The target is the endoribonuclease HigB from Brevundimonas: MEIKSFKSKGLKALYKAEKGETVKDVPADLTKKLQAQLTLLQSASNIHQIVSMGMWKVHELKPKSSGKWSMWVTGNYRLTFWLDPDTNAISDVDLEDYH

The starting antibody Fv, numbered sequentially along each chain: VH: QVQLVQSGAEVKKPGASVKVSCKASGYTVPIYLDHWVRQAPGQGLEWMGYILPLLGITKYHQNFKDRVTMTRDTSISTAYMELSRLRSDDTAVYYCARRFTDANTGALKVYWGQGTTVTVSS VL: DIVMSQSPSSLSASVGDRVTITCKSSQSLLYDSFNINFLAWYQQKPGKSPKLLIYWASKRASGVPDRFSGSGSGTDFTLTISSLQPEDFATYYCQQTYGLPTFGQGTKLEIK

Computed backbone of the complex, before any changes:
């Protein structure tokens, strides 16, 4: 899926970084998992391919059909993004801390 | 459309290791899981773990996590399962299975290898 | 682990019979985002690899005859064979993929 924008500047930098390279504003212990999740989002043709794997509690946030999706990272951290159901484009990718 | 061919039967002694290969051919997709499932003689199916070859991510069932290693070589479209410290109750047929959602139809696809018989005897 | 319990463990039936096999999970398999139950049914004949029959509780896999149907939601699921054929004598397994995959113990369907 095409990733059109990032809300998190840290995730934008991480998306362009080398494997395992840490960046400012992203916790170093989350780097590898977040890079894997971004690679998965980029590589999938649609969100159903990701959901069907049963990984990372991928789900649409309330209200249903809102277009905002969440992946579990660790503990209170979530990777969130907006999904256009017509184009399968992803926008405003963010790292949310639910502490 | 996807064909999985596994390595041949093996006879092992207790304490040895076995490494089973699973070579894929035909249509390929970027997102899939390669599962490993075993079946002891006269028994049911037992899930051992999976690998996500795109990322090299593995998940193992707790009963095997200390003895199993699942790997892949994407350049030759092959997945591997290695089970160490074999005991007689590891005697089983070992299957690989590739699971993915078809991007065009949304249908779930699961393709199975032919199985590899591993016999562990003293 | 999500525990999958099948019933019955074995069943004898004749060609043409209607057969039902049940599967219960220790927790809900319903994925709310897509309204999908992550439950599958497999058929296995002796000496052969398993074959996918039903996925997401009720969807028939490609090439599976119409006499096979799946139903249920949440924790309770049923596989139905509406008119048993000679080639349907096999062992049937349910499997969940909501969490780390687990199989039911199997149901052996034998000719009467």
């Amino acid at each position: 899926m095409e990733i059109k924008s990032f809300k998190s500047k840290g995730l934008k930098a991480l998306y362009k970084a080398e494997k395992g390279e840490t960046v400012k504003d992203v916790p170093a212990d989350l780097t590898k998992k977040l890079q894997a999740q971004l690679t998965l989002l980029q590589s999938a043709s649609n969100i159903h391919q990701i959901v069907s794997m049963g990984m990372w509690k991928v789900h649409e946030l309330k209200p249903k059909s809102s277009g905002k999706w969440s992946m579990w990272v660790t503990g209170n951290y979530r990777l969130t993004f907006w999904l256009d159901p017509d184009t399968n484009a992803i926008s405003d990718v963010d790292l949310e801390d639910y502490h | 459309q996807v064909q999985l061919v596994q390595s041949g039967a093996e006879v092992k002694k207790p304490g040895a290791s076995v490494k089973v290969s699973c070579k894929a051919s035909g249509y390929t997709v970027p997102i899939y899981l390669d599962h490993w499932v075993r079946q002891a003689p006269g028994q049911g199916l037992e899930w051992m773990g999976y690998i996500l070859p795109l990322l090299g991510i593995t998940k193992y069932h707790q009963n095997f996590k200390d003895r199993v290693t699942m790997t892949r070589d994407t350049s030759i479209s092959t997945a591997y399962m290695e089970l160490s410290r074999l005991r007689s109750d590891d005697t089983a047929v070992y299957y690989c299975a590739r699971r993915f959602t078809d991007a065009n139809t949304g249908a779930l696809k699961v393709y199975w290898g032919q199985g590899t018989t591993v016999t562990v005897s003293s | 682990d999500i525990v999958m319990s099948q019933s019955p463990s074995s069943l004898s039936a004749s060609v043409g019979d209607r057969v039902t096999i049940t599967c219960k999970s220790s927790q809900s398999l319903l994925y709310d985002s897509f309204n999908i139950n992550f439950l599958a049914w497999y058929q296995q004949k002796p000496g052969k690899s398993p074959k996918l029959l039903i996925y997401w509780a009720s969807k028939r896999a490609s090439g599976v005859p119409d006499r096979f149907s799946g139903s249920g939601s949440g924790t309770d699921f049923t596989l139905t064979i509406s008119s048993l054929q000679p080639e349907d004598f096999a062992t049937y397994y349910c499997q969940q993929t909501y969490g780390l995959p687990t199989f039911g113990q199997g149901t052996k369907l034998e000719i009467k």

All structures and effects on binding here are a model's predictions, plausible but unmeasured.

## Trial 1

The edits are heavy-chain Thr101 to Val and light-chain Phe34 to Tyr. The threonine rests on target Gln49 and hydrogen-bonds to Ser52, while the phenylalanine lies against target Ile47, His48, Val51 and Trp69.

The interaction with the target is predicted to benefit, and this variant becomes the incumbent, the best design so far. Valine trades the Ser52 bond for packing against target His48 and keeps a backbone bond to Gln49. Tyrosine retains its neighbours and adds a hydrogen bond to His48. Better coverage of that histidine may help, but neither edit can be credited alone.

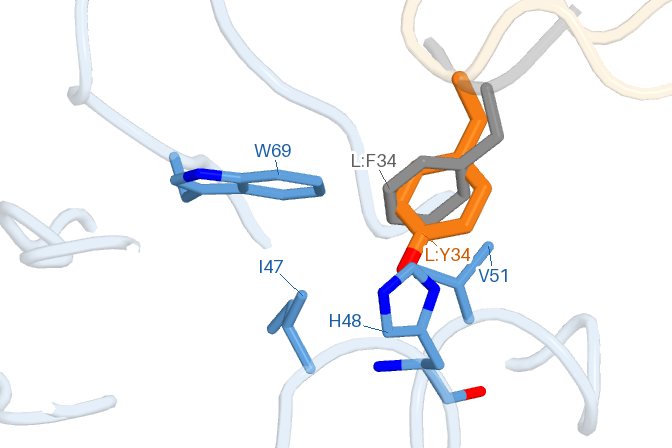
Light-chain Phe34 to Tyr, with the old side chain gray, the new one orange, and target Ile47, His48, Val51 and Trp69 blue. Dashes in these pictures mark polar contacts in a single prediction; the text follows the consensus of the predictions, so the two can differ.

## Trial 2

Heavy-chain Ile57 to Gly is paired with heavy-chain Val101 to Gln. The isoleucine touches target Met55 and Trp56, and the valine target His48 and Gln49.

The pair yields a far looser predicted binder, so the incumbent stays. Glutamine hydrogen-bonds to target Ser52 and the Gln49 backbone, but glycine makes no lasting contact. Lost hydrophobic packing, a longer polar side chain at 101, or both could be responsible.

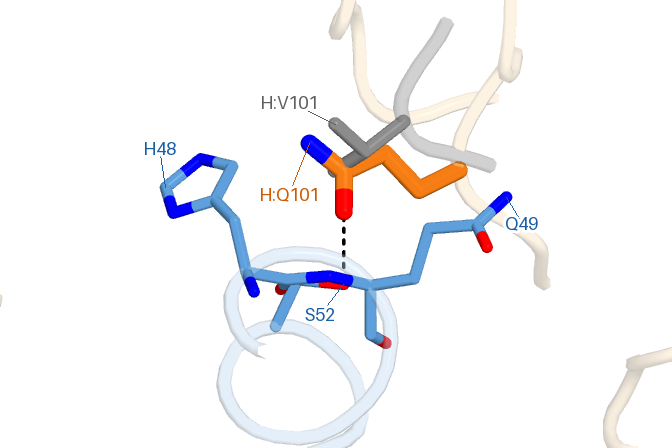
Heavy-chain Val101 to Gln, with target His48, Gln49 and Ser52.

## Trial 3

The binder is changed by heavy-chain Leu55 to Tyr and light-chain Tyr31 to Ile. The leucine meets target Ala36 and Thr39. The original tyrosine contacts target Val51 and His59 and hydrogen-bonds to the Val58 backbone.

What follows for binding is predicted impairment. The new tyrosine leaves Thr39, contacting target Lys19, Gln35 and Ala36, while isoleucine only grazes Val51 and has no hydroxyl for Val58. Both sites probably fit less closely.

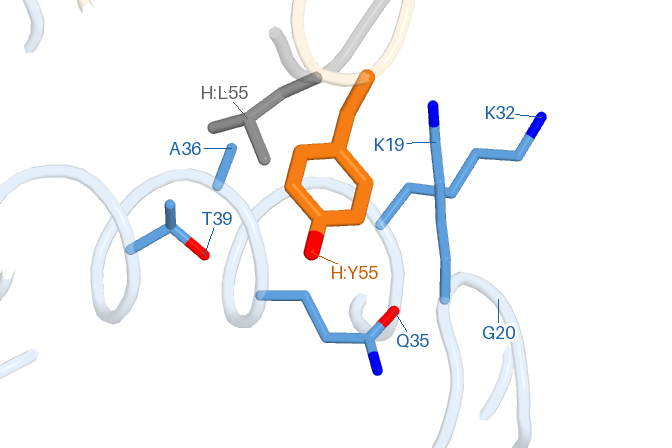
Heavy-chain Leu55 to Tyr, the old binder overlaid on the new pose, with target Lys19, Gln35, Ala36 and Thr39.

## Trial 4

Heavy-chain Asp102 to Gln comes with light-chain Tyr34 to Trp. The aspartate brushes target Gln49, and the tyrosine covers target Ile47, His48, Val51 and Trp69.

The modelled interaction is essentially unaffected, and the incumbent stands. Glutamine remains peripheral. Tryptophan covers the same patch without the His48 hydrogen bond, suggesting that this bond is dispensable.

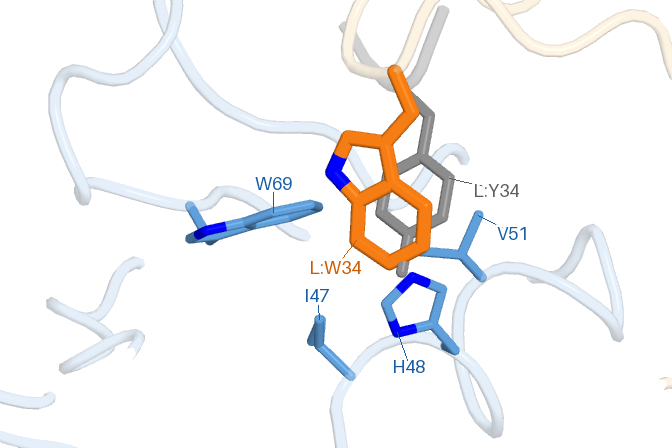
Light-chain Tyr34 to Trp, with target Ile47, His48, Val51 and Trp69.

## Trial 5

This trial combines heavy-chain Val101 to Asp and light-chain Ser33 to Lys. The valine sits against target His48 and Gln49, and the serine against target His59 and Glu60.

These edits are expected to yield a looser binder. Lysine forms a salt bridge with target Glu60, but aspartate hardly reaches the valine's partners and loses the backbone bond to Gln49. Burying a charge is costly, which may keep it away.

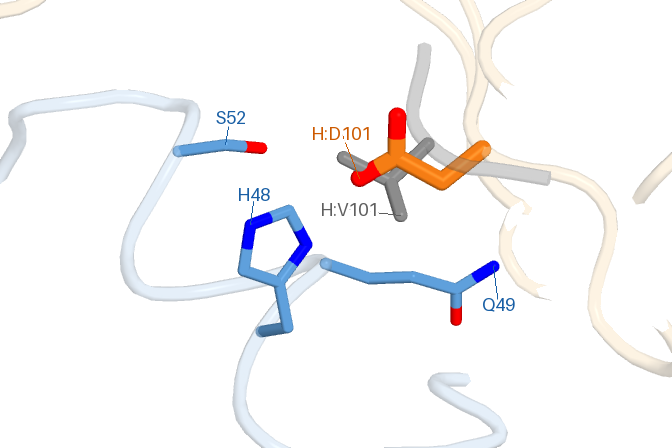
Heavy-chain Val101 to Asp, with target His48, Gln49 and Ser52.

## Trial 6

The changes are heavy-chain Ala103 to Asn and light-chain Phe38 to Met. The alanine skims target Ser45, Asn46 and Gln49, and the phenylalanine touches target Val51.

No net effect on binding is predicted, and neither edit is kept. Asparagine hydrogen-bonds to target Ser45 and Gln49, while methionine contacts target Ser52. The new bonds may merely replace bonds to water.

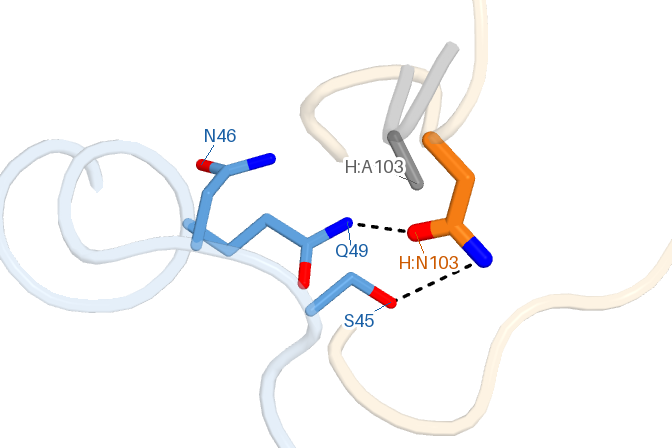
Heavy-chain Ala103 to Asn, with target Ser45, Asn46 and Gln49.

## Trial 7

Heavy-chain Pro30 to His accompanies heavy-chain Leu55 to Met. The proline grazes target Ser43, and the leucine rests on target Ala36 and Thr39.

The predicted interaction suffers. Histidine finds no stable partner, while methionine keeps both contacts and adds target Gln35. These contacts do not readily explain the decline, though both replacements are more flexible.

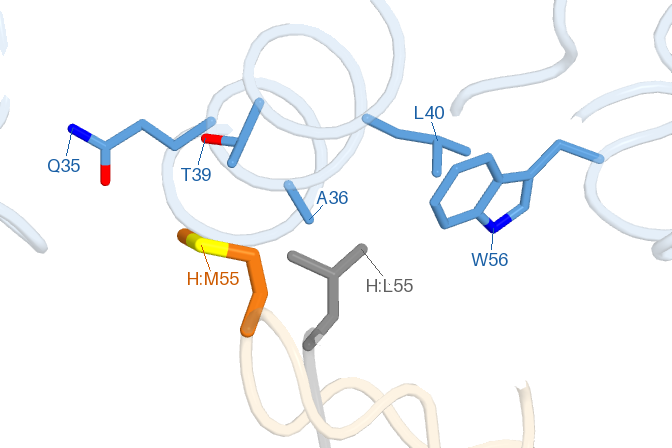
Heavy-chain Leu55 to Met, with target Gln35, Ala36 and Thr39.

## Trial 8

The edits are heavy-chain Ile31 to Val and heavy-chain Gly106 to Pro. The isoleucine nestles among target Leu40, Ser43, Ala44 and Met53, whereas the glycine has no regular partner.

Together they yield a far tighter predicted binder, the new incumbent. Valine keeps those neighbours and adds target Gln49, proline meets target His48, and heavy-chain Leu54 settles onto target Thr39, Leu40 and Ser43. The smaller valine may allow closer seating against this helix, and proline may stiffen its loop, but their contributions cannot be separated.

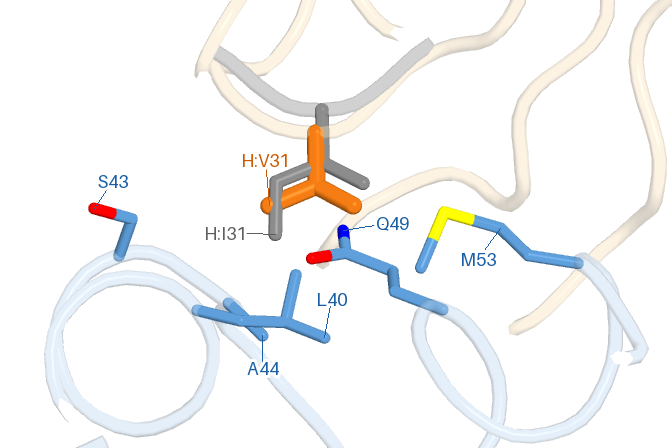
Heavy-chain Ile31 to Val, with target Leu40, Ser43, Ala44, Gln49 and Met53.

## Trial 9

The binder takes heavy-chain Val101 to Gly and light-chain Asp32 to Arg. The valine lies against target His48 and Gln49, and the aspartate just reaches target Lys64.

Computed binding is impaired. Glycine makes backbone hydrogen bonds to target Gln49 and Ser52 but has no side chain to pack, and arginine holds no contact. Losing the valine's packing is a plausible cause, as is placing a positive charge near Lys64.

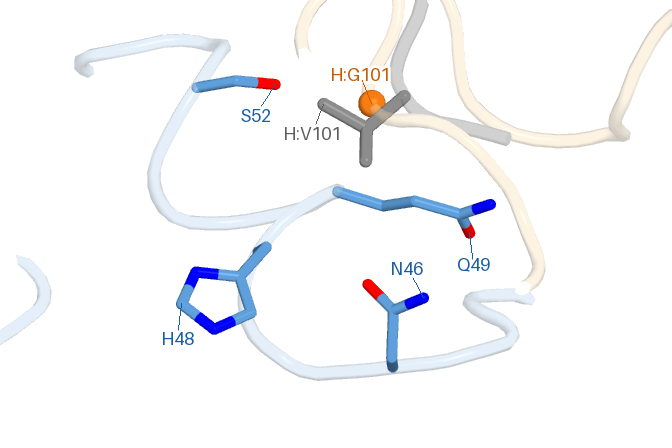
Heavy-chain Val101 to Gly, with target Asn46, His48, Gln49 and Ser52.

## Trial 10

Heavy-chain Val101 to Thr and light-chain Tyr34 to Phe restore two starting residues. Both outgoing side chains touch target His48, and the tyrosine also hydrogen-bonds to it.

The interaction is predicted to suffer, consistent with the first trial. Threonine keeps the packing and regains its bond to target Ser52, while phenylalanine covers the usual patch without bonding to His48. Since tryptophan manages without that bond, the added polarity at 101 is the likelier cost, although it is not tested alone.

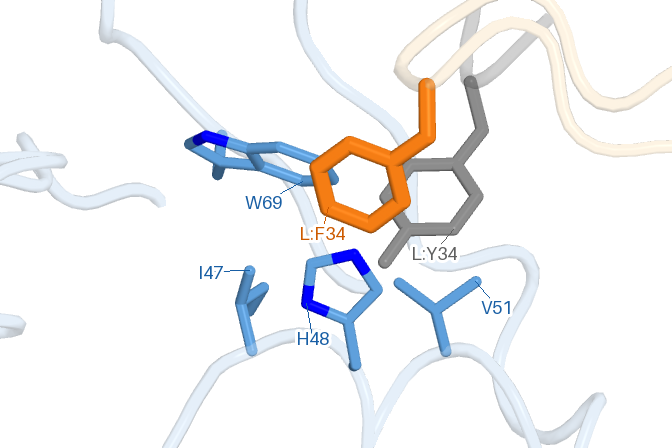
Light-chain Tyr34 to Phe, with target Ile47, His48, Val51 and Trp69.

## Trial 11

Heavy-chain Ile57 to Leu joins heavy-chain Val101 to Gln. In the incumbent, the isoleucine contacts target Trp56, and the valine target His48 and Gln49.

The result is a much looser binder in the model. Leucine touches both target Met55 and Trp56, but glutamine loses His48 and the backbone bond to Gln49. Both variants with this glutamine fall sharply, so it probably suits the site poorly.

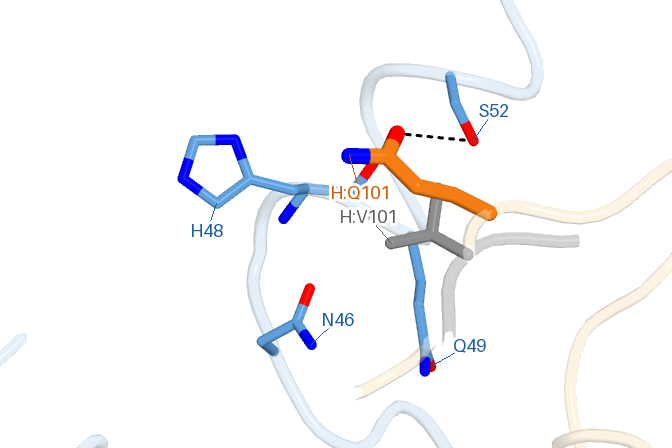
Heavy-chain Val101 to Gln, with target Asn46, His48, Gln49 and Ser52.

## Trial 12

The changes are heavy-chain Arg99 to Lys and heavy-chain Asp102 to Ala. The arginine hydrogen-bonds to the backbone of target Ser52, and the aspartate uses its own backbone to bond to target Asn46.

What follows is no net change in predicted binding, so the incumbent remains. Lysine loses the Ser52 bond, while alanine preserves the Asn46 bond. Neither original side chain seems essential.

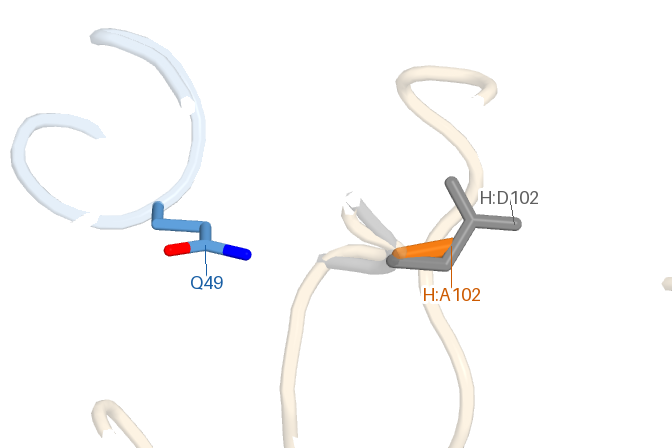
Heavy-chain Asp102 to Ala, with target Gln49.

## Trial 13

Heavy-chain Arg99 to Ser is paired with light-chain Tyr34 to Leu. The arginine bonds to the target Ser52 backbone. The tyrosine bonds to target His48 and lies against it, Val51 and Trp69.

The modelled interaction benefits, and this variant becomes the incumbent. Serine makes no lasting contact, while leucine keeps the packing and adds target Ile47. Heavy-chain Tyr50 and light-chain Ser33 gain hydrogen bonds to the target backbone at Met53 and Glu60, respectively. Smaller side chains at one or both sites may let the surrounding loops settle.

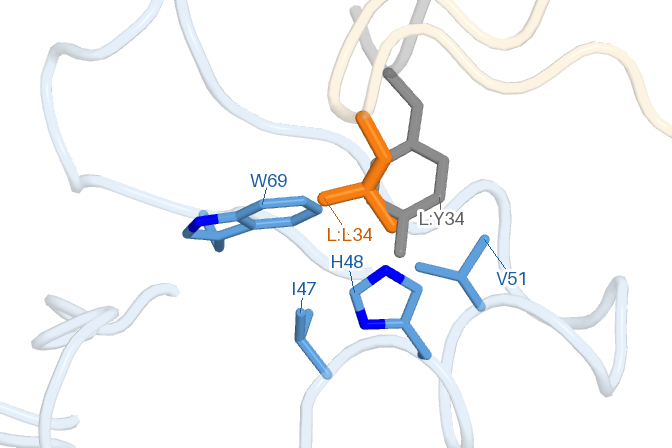
Light-chain Tyr34 to Leu, with target Ile47, His48, Val51 and Trp69.

## Trial 14

The edits are heavy-chain Leu33 to Trp and light-chain Ile36 to Val. The leucine rests on target Met53, and the isoleucine brushes target His48.

Applied to the incumbent, they yield a looser predicted binder. Valine remains marginal and tryptophan adds target Ser52, but heavy-chain Tyr50 and Leu52 both lose target Met55. The bulky ring may disturb its neighbours' packing.

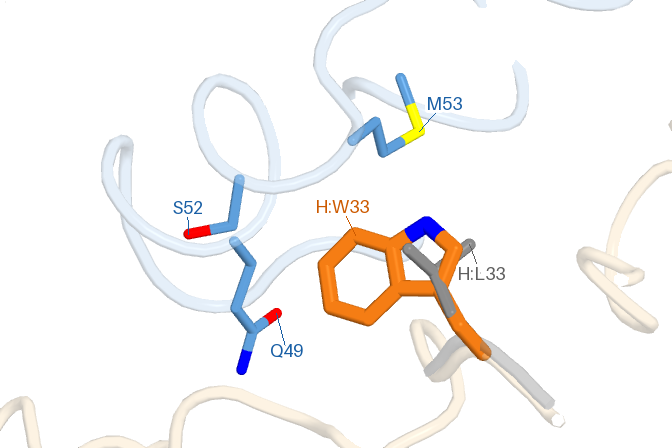
Heavy-chain Leu33 to Trp, with target Gln49, Ser52 and Met53.

## Trial 15

The binder is changed by heavy-chain Leu54 to Pro and light-chain Tyr31 to Val. The leucine spans target Thr39, Leu40 and Ser43. The tyrosine touches target Val51 and bonds to the Val58 backbone.

Impaired binding is predicted. Proline loses all three helix contacts, and valine keeps Val51 but cannot make the hydrogen bond. Either loss could explain the result.

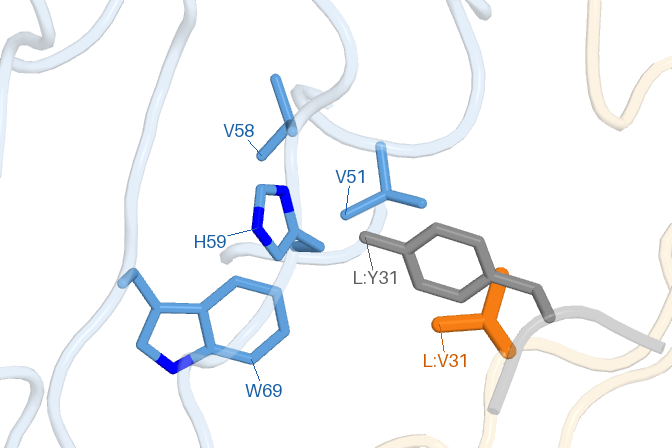
Light-chain Tyr31 to Val, with target Val51, Val58, His59 and Trp69.

## What the predictions favor

The best design overall comes from trial 13: VH: QVQLVQSGAEVKKPGASVKVSCKASGYTVPVYLDHWVRQAPGQGLEWMGYILPLLGITKYHQNFKDRVTMTRDTSISTAYMELSRLRSDDTAVYYCARSFVDANTPALKVYWGQGTTVTVSS VL: DIVMSQSPSSLSASVGDRVTITCKSSQSLLYDSLNINFLAWYQQKPGKSPKLLIYWASKRASGVPDRFSGSGSGTDFTLTISSLQPEDFATYYCQQTYGLPTFGQGTKLEIK

It carries heavy-chain Val31, Ser99, Val101 and Pro106 with light-chain Leu34. Its interface is confidently modelled, and its predicted binding is far better than the start's.

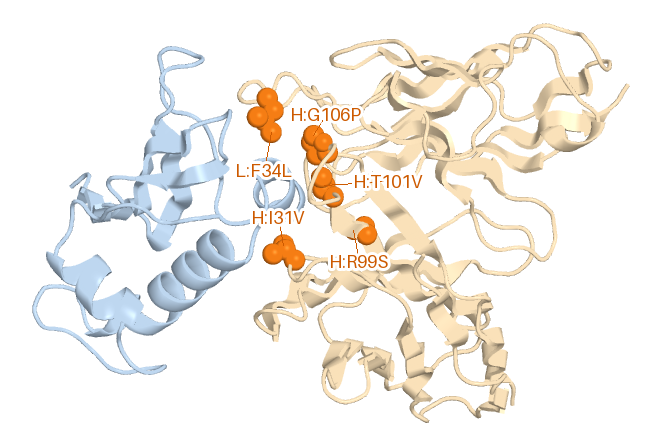
The final complex, with the target pale blue, the binder pale orange, and side chains differing from the start as orange spheres.

Because every trial pairs two edits, single-position preferences are inferences. The predictions favor compact nonpolar side chains against the target's helices. Heavy-chain Val31, Leu54 and Leu55 cover the target from Ala36 to Ala44, while heavy-chain Val101 and Pro106 and light-chain Leu34 surround target His48. Heavy-chain Leu33, Tyr50, Leu52 and Ile57 supply hydrophobic packing across target Met53, Met55 and Trp56. At light-chain 31, the preference is for a tyrosine that reaches the target backbone.

The predictions disfavor polar residues or glycine at heavy-chain 101, especially glutamine. They also argue against large rings at heavy-chain 33 and 55, and against shortening heavy-chain 54 and 57 or light-chain 31. Extra hydrogen bonds and salt bridges do not appear to repay lost packing.